Engineer: The target is a nucleotidyl transferase AbiEii/AbiGii toxin family protein from Thermofilum.

Target sequence: MLKPISVRLDEPLYGIPIVYLWGLDLKEALAEKLRAFYVRKSPRDLYDAWFLIHRGISIDLGLLEAKLQFYNLSFSTEEFFSAVTQIEDSWRAEMEPLIIGSLPSISEVKNTFLQVLGK

Starting minibinder: QYYRLRAEMKKLLKKSGNEELAELAQELFVIFDAAADYIDFYFDPDDREAAFEALDERFVKEMLKLFEKVEKSIKLSELQ

A model of the two together, with the target as the first chain:
């Protein structure tokens, strides 16, 4: 009976060098995806933001506001959820081909943001 | 080249069935997509092409490392 060989690919070092070499930490990446979603309403940006939150990244509202000020915009929770509603019907069709793992339902995604944004 | 490598990785990960590697690949895609958005939004047009070329080179390098890990995972499962 052959002894299994394990390959560990969850090393912090693998992820850390990628982030540091691009000068983009994960909090900035999350804020950037939220800014992009707010401006262009792409389901992919919403998914990417959701993914980062589930990897433990907290939304930095100050950073998000600063990024939106470049567009002469301010962050509105009501506007954010209006944008989510606009893409609900196309969520699965647009996202299923792009995602390697399992795709959360749009309801699951919406509930995540309701919790982290305080409704 | 970015989308071609992404499609090839997705195909290989489906063959491997390794969920930990699939999550690592997804993290890589999110990080590089965010970096691309950053370049597109914040860089002047004159600098953008060079920045995207540098990003693409780094993405290819990291994807090749991941391909090797996924291929090893497939070979290990085939030995059982």

Analyst: All structures and effects on binding here are computed from a model of the interface, not measured.

Engineer: What do the binder mutations F41N, R58A and L79M do?

Analyst: Predicted binding is essentially unchanged, so the starting sequence remains the working design. In a shifted pose, N41 gives up the ring's packing against target F70 and Y71, A58 loses target L21, and position 79 stays off the interface. Binder K10 gains a hydrogen bond to the target's L98 backbone, which may compensate.

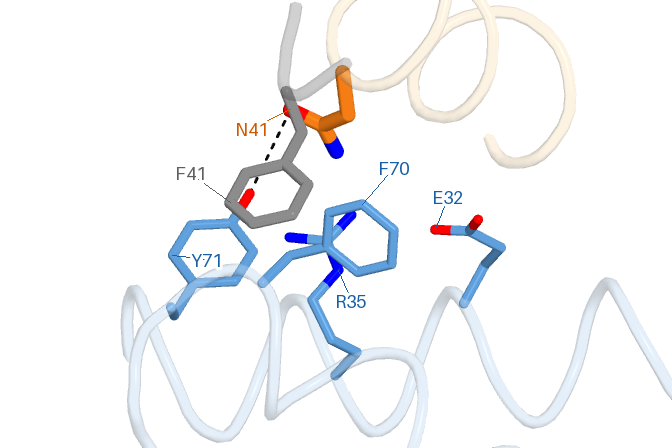
F41N near target E32, R35, F70 and Y71, with old side chains gray, new ones orange and target residues blue. Only one of the repeated predictions is pictured each time, with dashes for its possible hydrogen bonds; the text goes by what most predictions agree on, which may be fewer bonds.

Engineer: And L79H alone?

Analyst: Predicted affinity holds level, and the mutation is dropped. The binder moves, but neither side chain at this third-helix position has a lasting target contact.

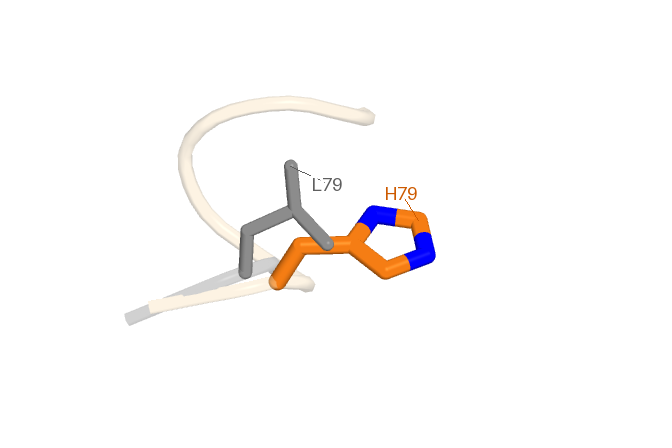
L79H, with the old binder overlaid on the new pose and no target residue close enough to draw.

Engineer: How about E27Q, V30I and L55I?

Analyst: The variant is computed to be neutral and is set aside. On the second helix, Q27 replaces a salt bridge to target R55 with a hydrogen bond, while I30 keeps valine's target neighbors D48, F51 and L52. Binder I55 loses target W22.

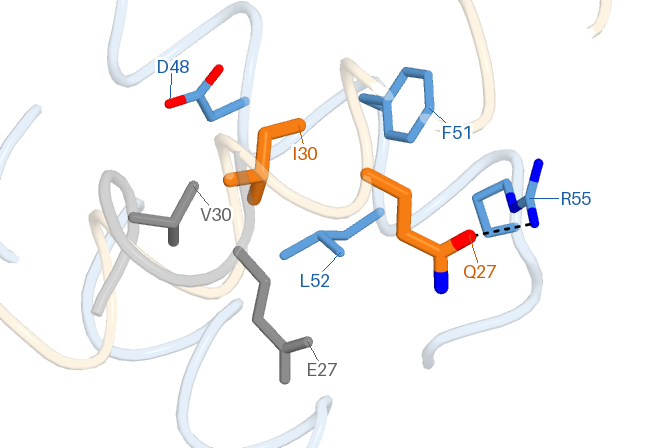
V30I and E27Q with target D48, F51, L52 and R55.

Engineer: What about Q26W with V30Y?

Analyst: Predicted binding is weaker, so neither stays. Q26 originally lies against target Y47 and F51, with V30 alongside. Two large rings may crowd that surface, but the model cannot place this variant reliably.

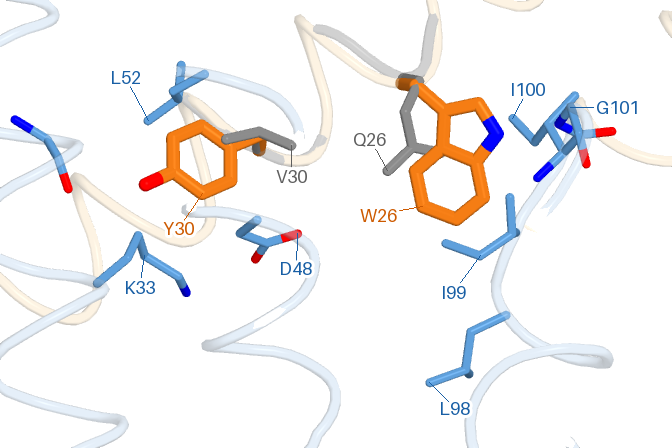
Q26W and V30Y overlaid on the earlier pose, near target A29, K33, D48, L52 and L98 to G101.

Engineer: Next, E27W and D44P?

Analyst: Predicted affinity rises, and this becomes the working design. W27 spreads across target L26, F51, L52 and R55, a largely hydrophobic patch that should suit an indole ring. Binder E23 takes over the salt bridge to target R55. P44 sits in a loop off the interface, though its contribution cannot be separated.

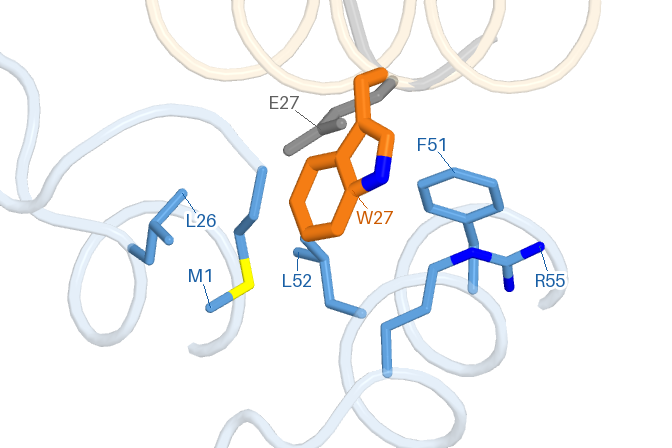
E27W with target M1, L26, F51, L52 and R55, the old binder overlaid on the new pose.

Engineer: What happens with I31M and A34Q?

Analyst: The pair is computed to be unfavorable and is discarded. M31 still meets target L26, while Q34 extends beyond target A29 to L24, E32 and K33. As the binder resettles, its V30 loses target L52 and its F41 loses target F70. Glutamine may be too bulky here.

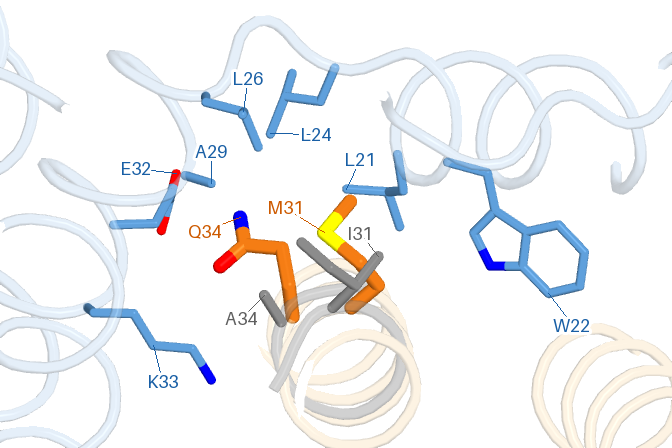
A34Q and I31M amid target L21, W22, L24, L26, A29, E32 and K33.

Engineer: And D33S?

Analyst: Predicted binding is stronger, and S33 joins the working design. Aspartate forms a salt bridge with target R44 but sits close to the negative target D48. Serine hydrogen-bonds to target K33 instead. Relieving the repulsion probably outweighs losing the bridge.

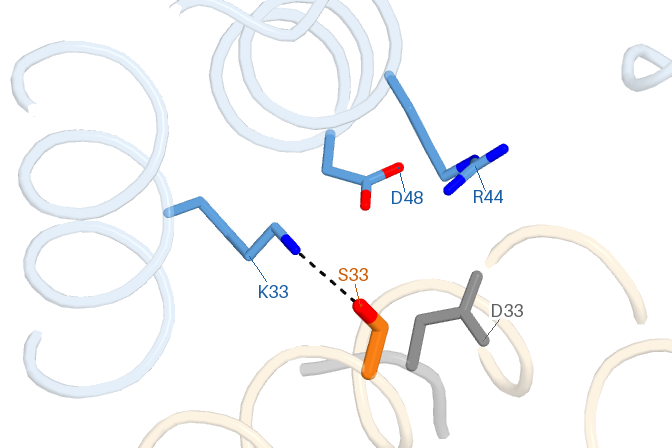
D33S with target K33, R44 and D48.

Engineer: What does R58Q do?

Analyst: It leaves predicted affinity about the same and is not kept. Arginine only grazes target L21 and W22. Glutamine rests against both and hydrogen-bonds to the target backbone at Y20 and W22, yet these contacts bring no clear gain.

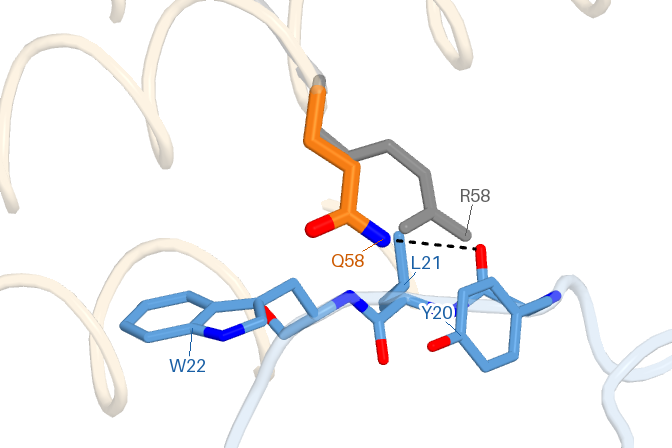
R58Q beside target Y20, L21 and W22.

Engineer: How does W27L fare?

Analyst: Predicted affinity falls, so W27 stays. Tryptophan covers target I16, L26, F51, L52 and R55, whereas leucine reaches only F51. This single mutation suggests that the patch needs size as well as hydrophobicity.

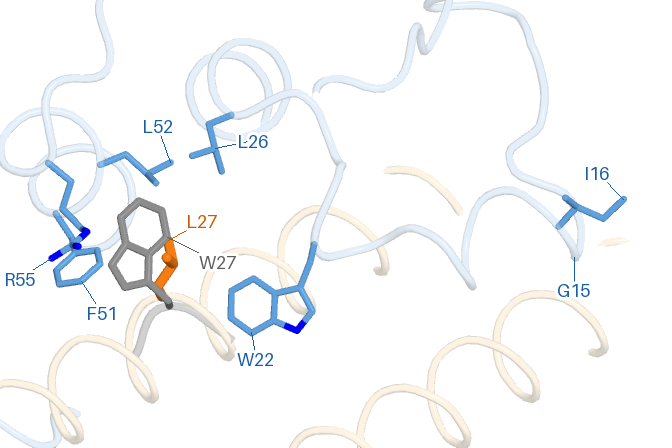
W27L with target G15, I16, W22, L26, F51, L52 and R55.

Engineer: What about A25T, I39K and R58K?

Analyst: Predicted binding is far weaker, and all are dropped. T25 settles against target I100, both lysines meet target W22, and binder F41 loses target R35 as the pose changes. Confining charges beside a hydrophobic surface could be costly, but the contacts do not clearly explain so large a fall.

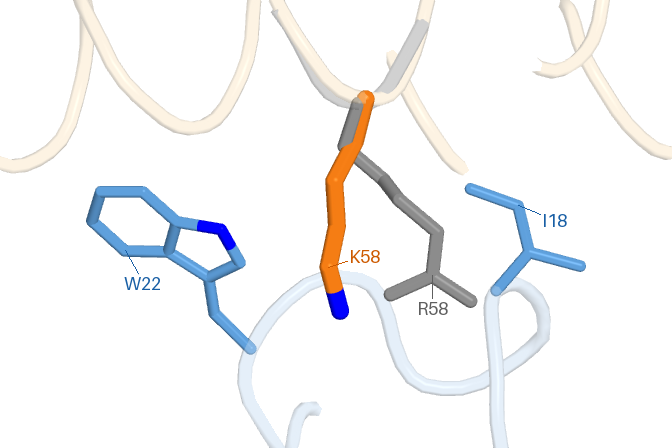
R58K near target I18 and W22, the old binder overlaid on the new pose.

Engineer: And F41W?

Analyst: It is computed to make little difference, so F41 remains. Tryptophan keeps target R35 and Y71, trades F70 for V39, and adds hydrogen bonds involving target K67 and Y71. The site appears to accept a larger ring without rewarding it.

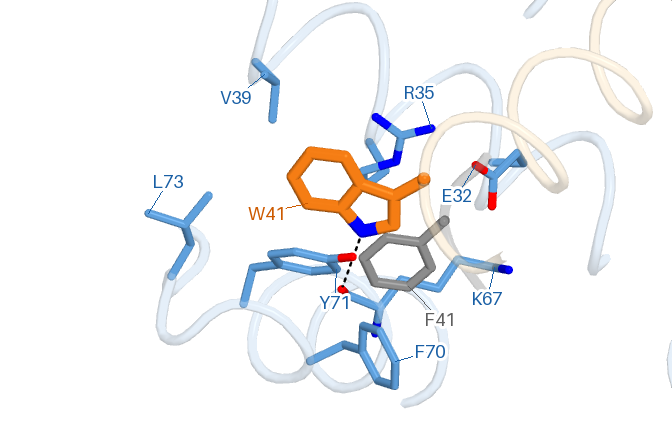
F41W among target E32, R35, V39, K67, F70, Y71 and L73.

Engineer: What comes of L24I with Y42N?

Analyst: The variant is computed to be favorable and becomes the working design. Position 42, at the end of the second helix, exchanges a hydrogen bond to target K67 for one to target E32, a natural partner for asparagine's amide. Position 24 has no persistent contact before or after, but either mutation could contribute.

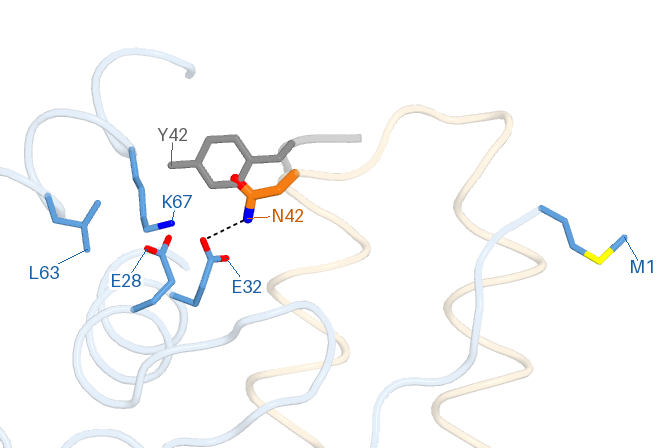
Y42N with target M1, E28, E32, L63 and K67.

Engineer: How about Y3R with W27L?

Analyst: Predicted binding weakens, and the working design stands. R3, on the first helix, loses tyrosine's hydrogen bond to target R44. L27 touches target F51 and R55 but gives up I16, L26 and L52. Since W27L is unfavorable alone, the effect of Y3R is unclear.

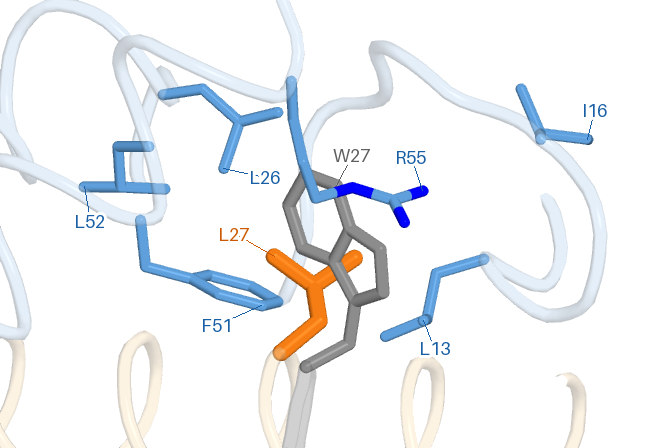
W27L with target L13, I16, L26, F51, L52 and R55.

Engineer: And F29M with F43Y?

Analyst: Predicted affinity hardly moves, and neither is adopted. Methionine preserves phenylalanine's hydrophobic contact with target I100. Y43, in a loop, newly reaches target L2 without evident benefit.

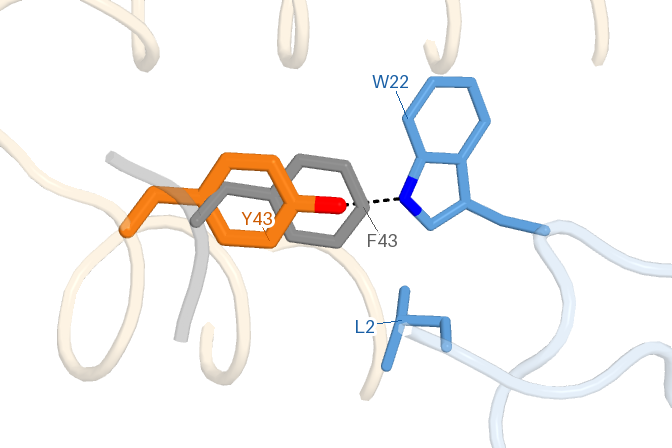
F43Y near target L2 and W22.

Engineer: What do K10R and I39Y do?

Analyst: Together they lower predicted affinity, so both are left out. R10 retains lysine's hydrogen bonds to the target backbone at E96, P97 and I99, while Y39 loses isoleucine's contact with target W22. That loss is a plausible cause, though neither mutation appears alone.

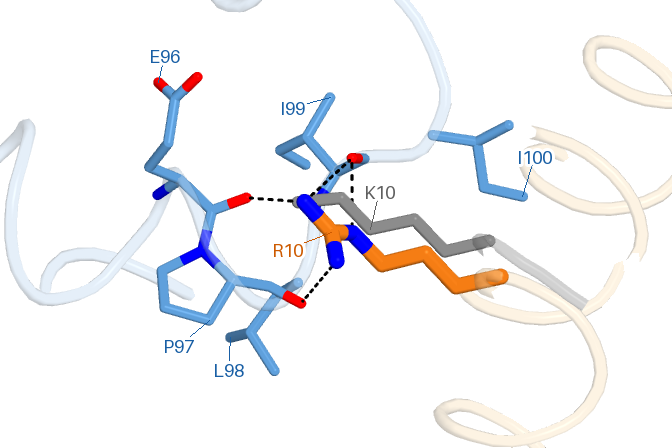
K10R along target E96, P97, L98, I99 and I100.

Engineer: What about R6F, W27L and F41A?

Analyst: This combination is computed to be unfavorable and is not kept. F6 swaps a hydrogen bond to the target's L98 backbone for packing against L98, I99 and I100. L27 retains only target F51, and A41 largely vacates the site beside target F70 and Y71. Those losses could mask any benefit from F6.

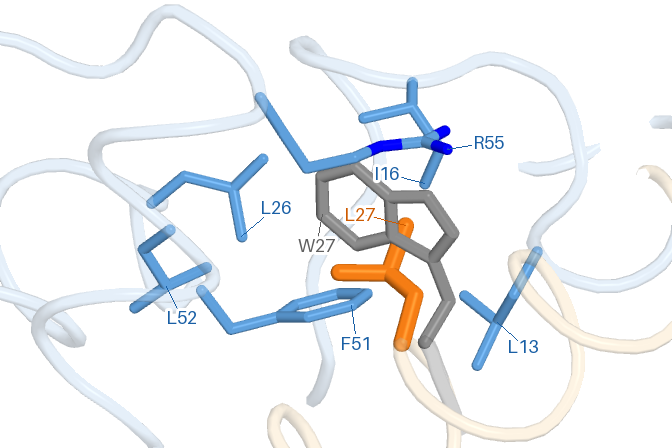
W27L beside target L13, I16, L26, F51, L52 and R55.

Engineer: And R6L, A35S and R58Q?

Analyst: Predicted binding strengthens, and all are carried forward. L6 trades arginine's backbone hydrogen bond for nonpolar contact with target L98 and I100, also removing a positive charge that starts out near target R44. S35 loses target L21, while Q58 lies against that residue and hydrogen-bonds to its backbone. R58Q alone is neutral in an earlier design, so L6 is a plausible but unproven source of the gain.

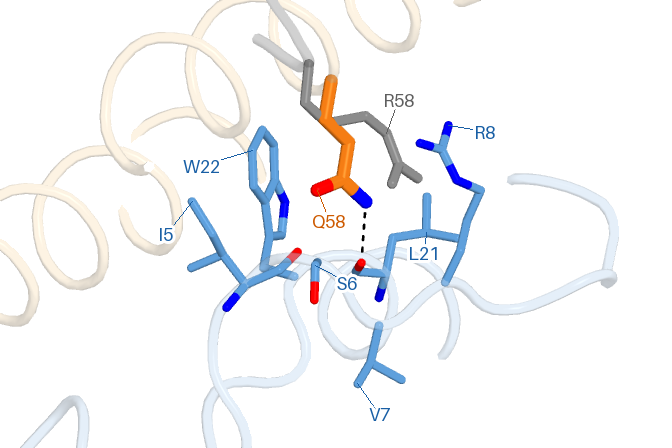
R58Q with target I5, S6, V7, R8, L21 and W22.

Engineer: Which design is best overall?

Analyst: That last one, with far stronger predicted binding than the start. It carries R6L, L24I, E27W, D33S, A35S, Y42N, D44P and R58Q.

Final sequence: QYYRLLAEMKKLLKKSGNEELAEIAQWLFVIFSASADYIDFNFPPDDREAAFEALDEQFVKEMLKLFEKVEKSIKLSELQ

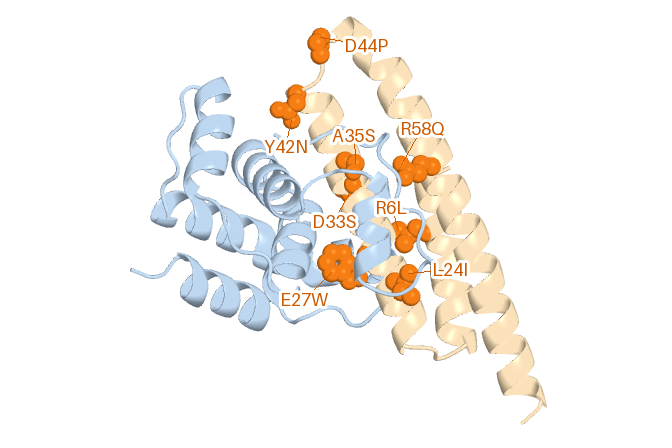
The final complex, with the target pale blue, the binder pale orange and changed side chains as orange spheres.

Engineer: What does this target want from a binder?

Analyst: The predictions most clearly favor a large aromatic at binder position 27, covering the patch around target F51 and L52, and a small, uncharged polar residue at 33, between target K33 and D48.

The favored design also sets hydrophobic residues at 6, 13 and 29 against target I100, with K10 bonding to the nearby target backbone. Binder E23 and D37 pair with the target's positive charges, and N42 bonds to target E32. Binder F41 lies against target F70 and Y71, although that position tolerates some change.

The predictions argue against leucine at 27 and aspartate at 33. With less certainty, since these mutations come in groups, they also disfavor extra bulk at 26, 30 and 34, and lysine or tyrosine at 39.